# Side-chain swaps in a minibinder against maltose O-acetyltransferase

The target is a bacterial maltose O-acetyltransferase, or possibly one domain of it. Its binding site is mostly helical, with aliphatic and aromatic side chains and a few loop residues.

Target sequence: MLRQALLKNNRLKLIINNLYVYFINLFHVVLEVVPGFIRNPVLRLAAGKCGKNVYFDYRVYMKFPWLVHFGDNVSVNRGVEFYSDGLNKKRIIIGSNVRIAPNVKFHAAGHDYSDDNFVHTGDEIIVGDNVWIGAASIILPGVTIGNGAVIGAGSVVTKDVPENAIVAGVPARFVKSRNN

Starting binder, 70 residues: SPLKLLMLIMYFMFKAMGADPKELNKVYTKGMKIIAKLEKDPNNKELQKEFQDVMAEMFKLFKKAIEKNQ

The binder meets the site with helices 1 and 3. All structures and effects on binding described here come from computation, not experiment. Each mutant is built on the current lead, the best design so far, and replaces it only if predicted to bind better. Swaps always name binder residues.

## Ala56Leu

Ala56 in helix 3 rests against target Leu45. Swapping it for leucine is computed to be unfavorable. The larger side chain still reaches only Leu45, so it probably adds bulk without finding a new partner.

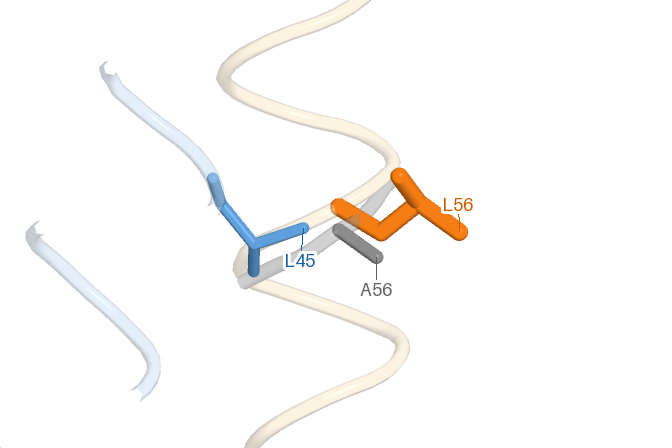
Ala56Leu beside target Leu45, with the old side chain gray, the new one orange and the target blue. Only one of the repeated predictions is pictured each time, with dashes for its possible hydrogen bonds; the discussion ignores those that don't recur across predictions.

## Phe59Gly

Phe59 in helix 3 sits among target Phe27, Val42, Leu45 and Ala46. Glycine brings a large predicted loss, and the binder can no longer be placed reliably. Removing the ring probably empties a hydrophobic pocket and may also loosen the helix.

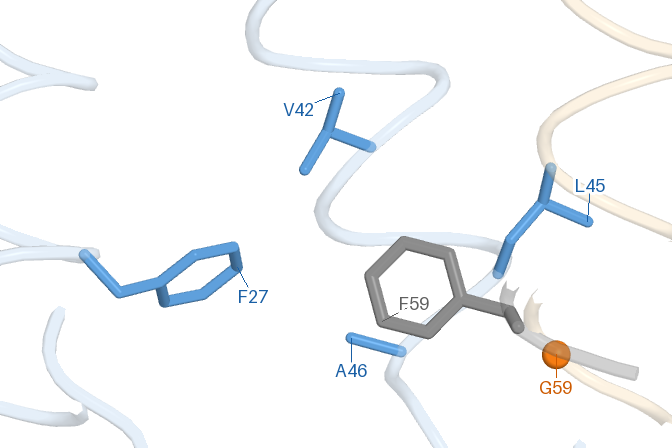
Phe59Gly with target Phe27, Val42, Leu45 and Ala46.

## Leu3Arg + Leu5Val

Early in helix 1, Leu3 touches target Val34 and Ile38, and Leu5 touches target Val30. This mutant is predicted to bind far worse. Arg3 keeps only Ile38, Val5 hardly reaches Val30, and binder Pro2, Gln48 and Phe51 lose contacts. A charge on a nonpolar surface, a shortened side chain or both could be responsible.

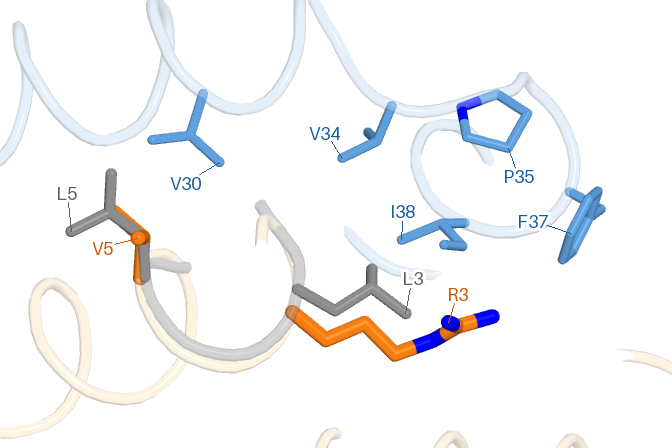
Leu3Arg + Leu5Val near target Val30, Val34 and Ile38.

## Leu3Met + Met10Leu

Leu3 lies against target Val34 and Ile38, while Met10, further along helix 1, meets target Phe27. The pair is predicted to be tolerated, without gain. Met3 shifts to target Pro35, and Leu10 keeps Phe27. Binder Pro2 gains contact while Met13 and Gln52 lose some, so the changes may cancel.

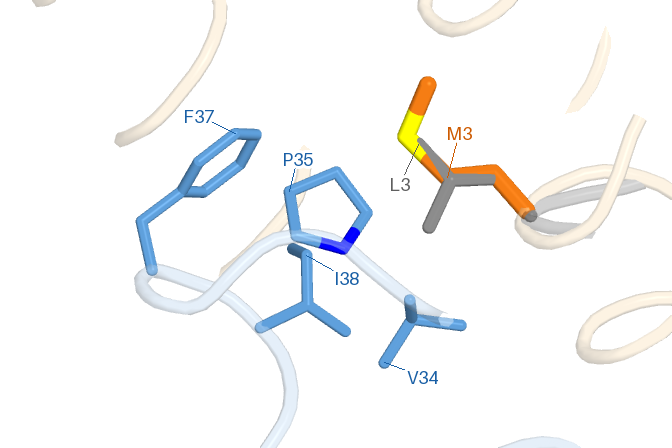
Leu3Met near target Val34, Pro35 and Ile38.

## Leu5Ala + Lys63Arg

Leu5 touches target Val30, and Lys63 in helix 3 hydrogen-bonds to the target backbone at Leu45 and Ala47. The predicted effect is neutral. Alanine still reaches Val30 and arginine donates to the same backbone positions, which probably explains why so little changes.

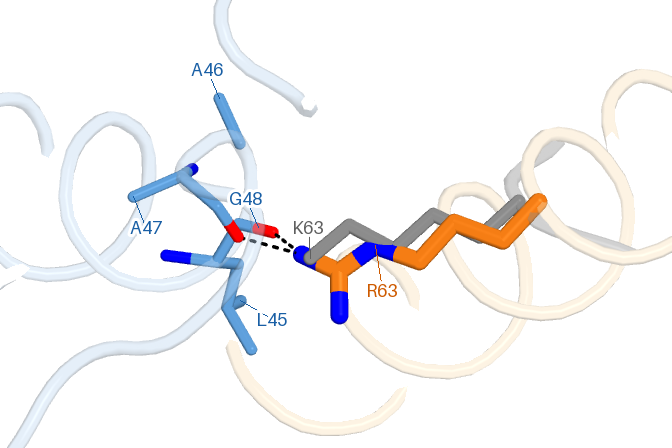
Lys63Arg beside target Leu45 through Gly48.

## Phe59Trp

Phe59 contacts target Phe27, Val42, Leu45 and Ala46. With tryptophan, the predicted effect is negative. The new ring loses Val42, and binder Leu3 and Met13 lose target Val34 and Phe27, respectively. The extra bulk seems to shift how the binder sits.

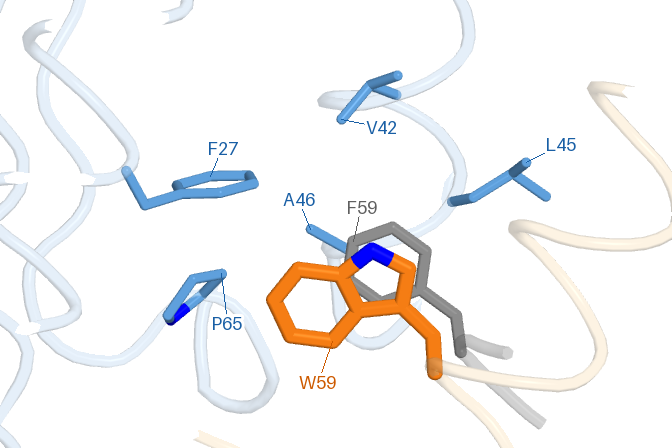
Phe59Trp among target Phe27, Val42, Leu45, Ala46 and Pro65.

## Leu3Met + Leu6Ala

In helix 1, Leu3 meets target Val34 and Ile38, and Leu6 meets target Phe27, Val30 and Leu31. The swaps are predicted to be severely damaging, leaving no dependable bound structure. Since Leu3Met is tolerated in another pair, suspicion falls on shortening Leu6, though that swap is not tested alone.

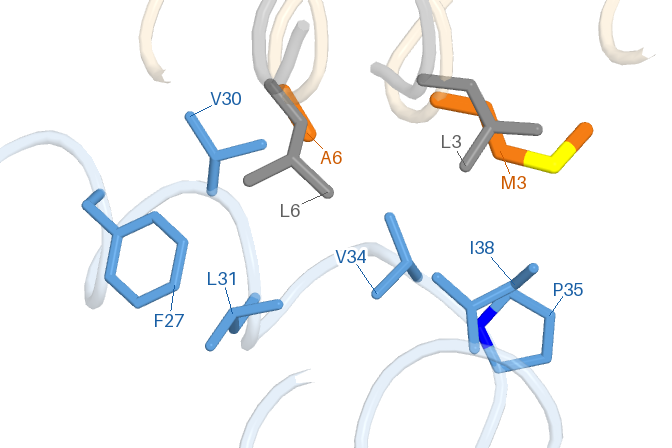
Leu3Met + Leu6Ala with target Phe27, Val30, Leu31, Val34 and Ile38.

## Met10Leu + Gln52Met

Met10 touches target Phe27, and Gln52 in helix 3 touches target Pro41. This mutant is predicted to bind better and becomes the current lead. Leu10 retains Phe27, although binder Met13 loses it, and Met52 spans target Ile38, Pro41 and Val42. Methionine plausibly suits this nonpolar patch better than an amide does, but the gain belongs to the pair.

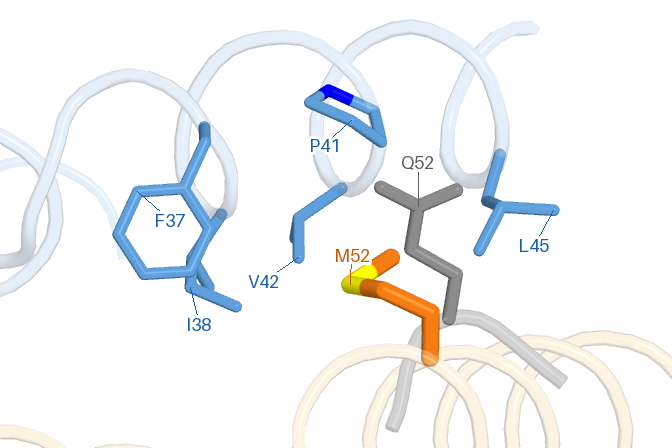
Gln52Met beside target Ile38, Pro41 and Val42.

## Phe59Tyr

In the current lead, Phe59 still nestles against target Phe27, Val42, Leu45 and Ala46. Tyrosine is computed to be strongly unfavorable. It keeps only Leu45 and Ala46, suggesting that the pocket has neither room nor a polar partner for the hydroxyl.

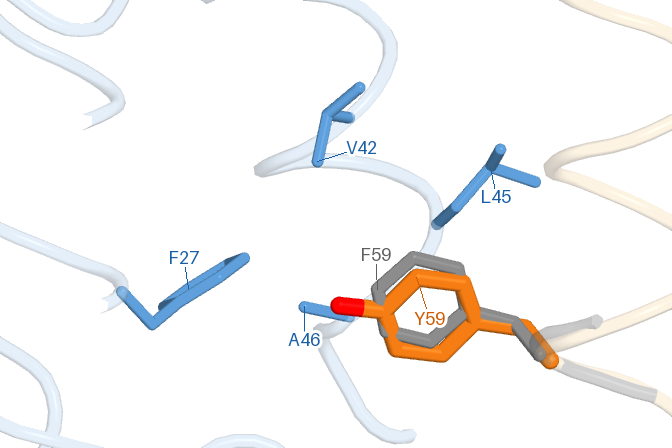
Phe59Tyr with target Phe27, Val42, Leu45 and Ala46.

## Leu3Phe

Leu3 bridges target Val34 and Ile38. Phenylalanine gives a predicted loss. It touches only Ile38, and binder Pro2 parts from target Val33, perhaps because the rigid ring displaces the start of the helix.

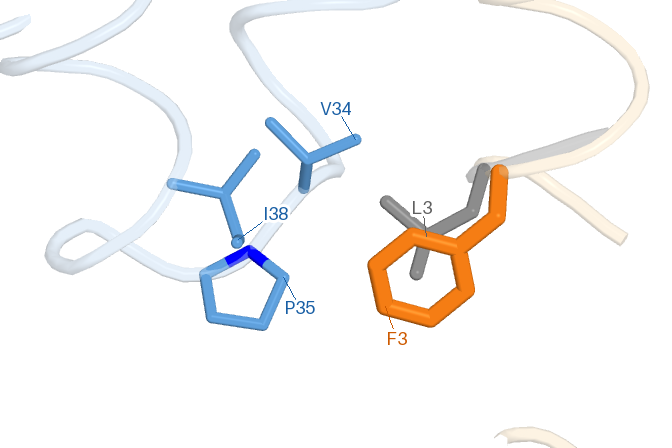
Leu3Phe near target Val34, Pro35 and Ile38.

## Pro2Leu + Leu10Gln

Pro2, at the start of helix 1, contacts target Val33, and Leu10 contacts target Phe27. The predicted effect is strongly negative, and the binder's placement becomes uncertain. A polar amide against Phe27 is one plausible cause and an altered helix start is another; this mutant cannot separate them.

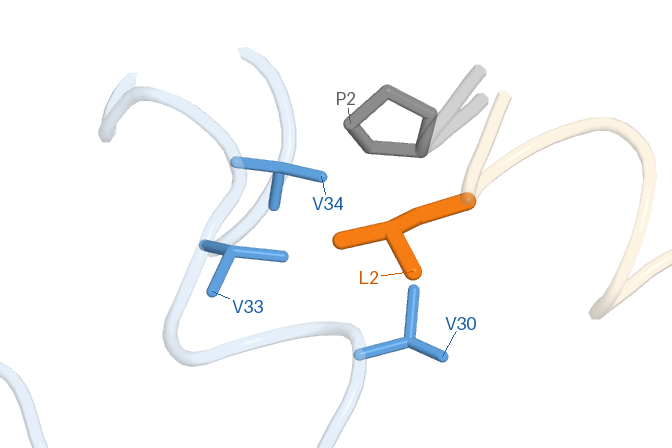
Pro2Leu beside target Val30, Val33 and Val34.

## Ile9Thr + Gln70Ser

Ile9 in helix 1 touches target Phe23, Leu26, Phe27 and Val30, while Gln70, in the binder's tail, now only grazes target Lys89. Predicted binding is essentially unchanged. Thr9 keeps Leu26 and Phe27, and Ser70 settles against Lys89. Added contacts from binder Pro2, Leu6 and Met13 may offset those lost.

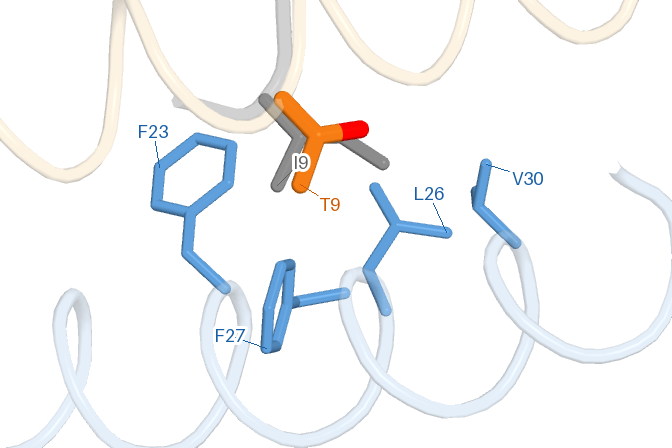
Ile9Thr, from the paired mutant, with target Phe23, Leu26, Phe27 and Val30.

## Ile9Thr

Here Ile9, with the same target neighbors, is swapped alone. Threonine is predicted to be tolerated, again without gain. The same contact shifts appear in helix 1, suggesting that nearby residues compensate and that Gln70Ser contributes little.

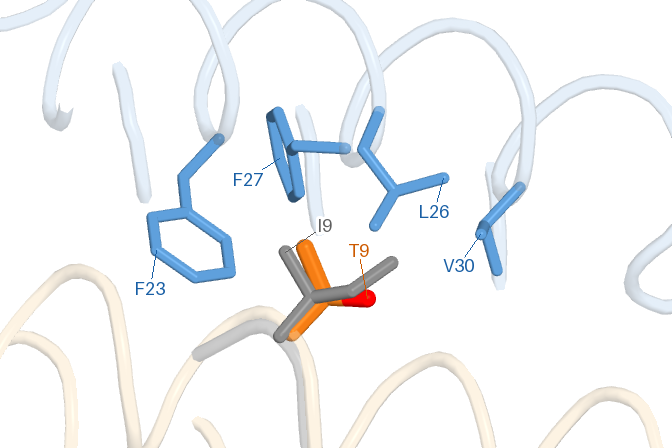
Ile9Thr alone, with target Phe23, Leu26, Phe27 and Val30.

## Ala16Leu

Ala16 in helix 1 scarcely reaches target Ile16. Leucine is predicted to be advantageous, and this mutant becomes the current lead. Binder Leu16 lies against target Ile16, Leu19 and Tyr20, apparently covering hydrophobic surface that alanine is too short to use.

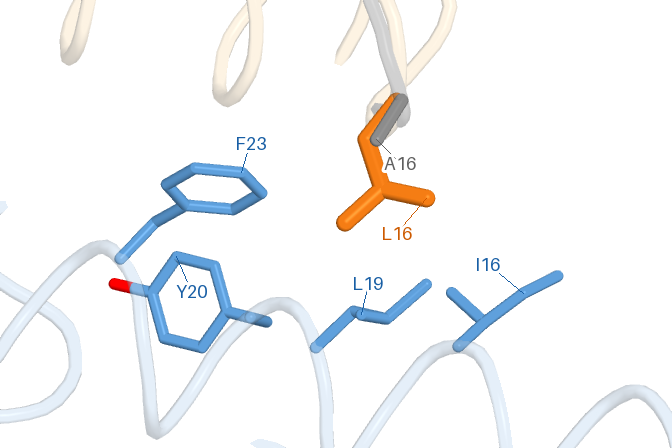
Ala16Leu near target Ile16, Leu19, Tyr20 and Phe23.

## Leu10Tyr + Met13Leu

Leu10 touches target Phe27, and Met13, a turn along, touches target Tyr20, Phe23 and Ile24. The result is a large predicted loss. Tyr10 adds target Val42 as binder Met55 loses it, and Leu13 gives up Ile24. Tyrosine may crowd its neighbors, or leucine may lack methionine's reach.

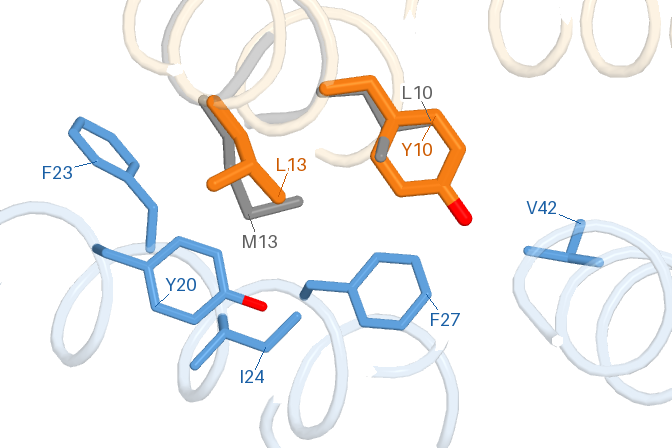
Leu10Tyr + Met13Leu with target Tyr20, Phe23, Ile24, Phe27 and Val42.

## Ile9Val + Phe12Gly

Ile9 contacts target Phe23, Leu26, Phe27 and Val30, and Phe12, also in helix 1, leans on Phe23. The pair is computed to be about neutral. Val9 keeps Leu26 and Phe27, Gly12 hardly meets Phe23, and binder Met13 regains Phe27. The lost packing is probably peripheral or compensated.

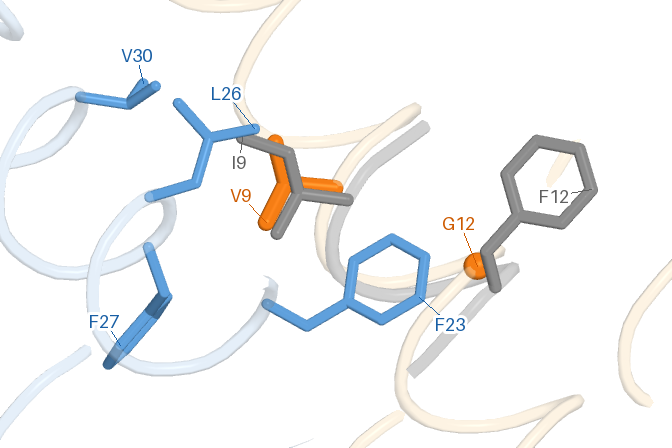
Ile9Val + Phe12Gly near target Phe23, Leu26, Phe27 and Val30.

## Met55Trp + Phe62Tyr

In helix 3, Met55 touches target Val42, and Phe62 touches target Trp66. This mutant is predicted to bind much worse. Both positions keep their partners and binder Leu6 and Met17 gain contacts, but Leu3, Gln48 and Met52 lose target Val34, Phe37 and Ile38, respectively. Added bulk may pry that end of the interface apart, though neither swap can be singled out.

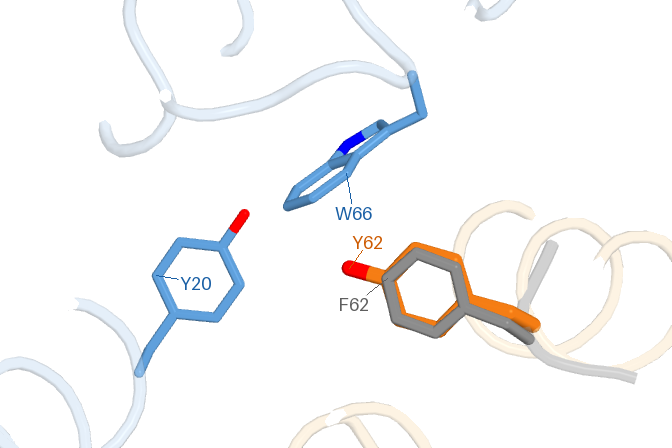
Phe62Tyr beside target Tyr20 and Trp66.

## The resulting design

The best design overall carries Met10Leu + Ala16Leu + Gln52Met. It is predicted to bind better than the starting binder, and its interface is modelled with confidence.

Final sequence: SPLKLLMLILYFMFKLMGADPKELNKVYTKGMKIIAKLEKDPNNKELQKEFMDVMAEMFKLFKKAIEKNQ

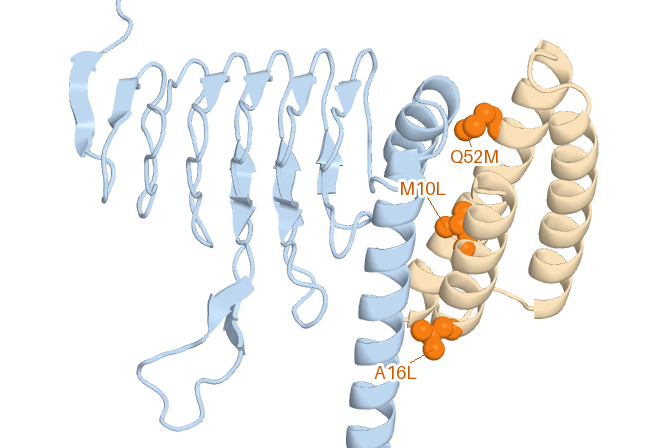
The final complex, with the target pale blue, the binder pale orange and the Met10Leu, Ala16Leu and Gln52Met side chains as orange spheres.

## What this target wants from a binder

The predictions favor closely fitted nonpolar side chains on helices 1 and 3. Binder Leu6, Leu10 and Phe59 gather around target Phe27, and position 59 prefers phenylalanine to glycine, tryptophan or tyrosine. Leucine suits binder positions 3 and 16, and methionine at 52 is favored together with Leu10. At 63, either lysine or arginine can hydrogen-bond to the target backbone. Positions 5, 9, 12 and 70 can accept certain smaller residues.

The predictions argue against leucine at 56, where size finds no new partner, and against phenylalanine at 3. Paired swaps also caution, less conclusively, against charge at 3, truncation at 6, polar groups at 10 and extra bulk at 55 and 62. A larger side chain is most promising where uncovered hydrophobic surface lies within its reach.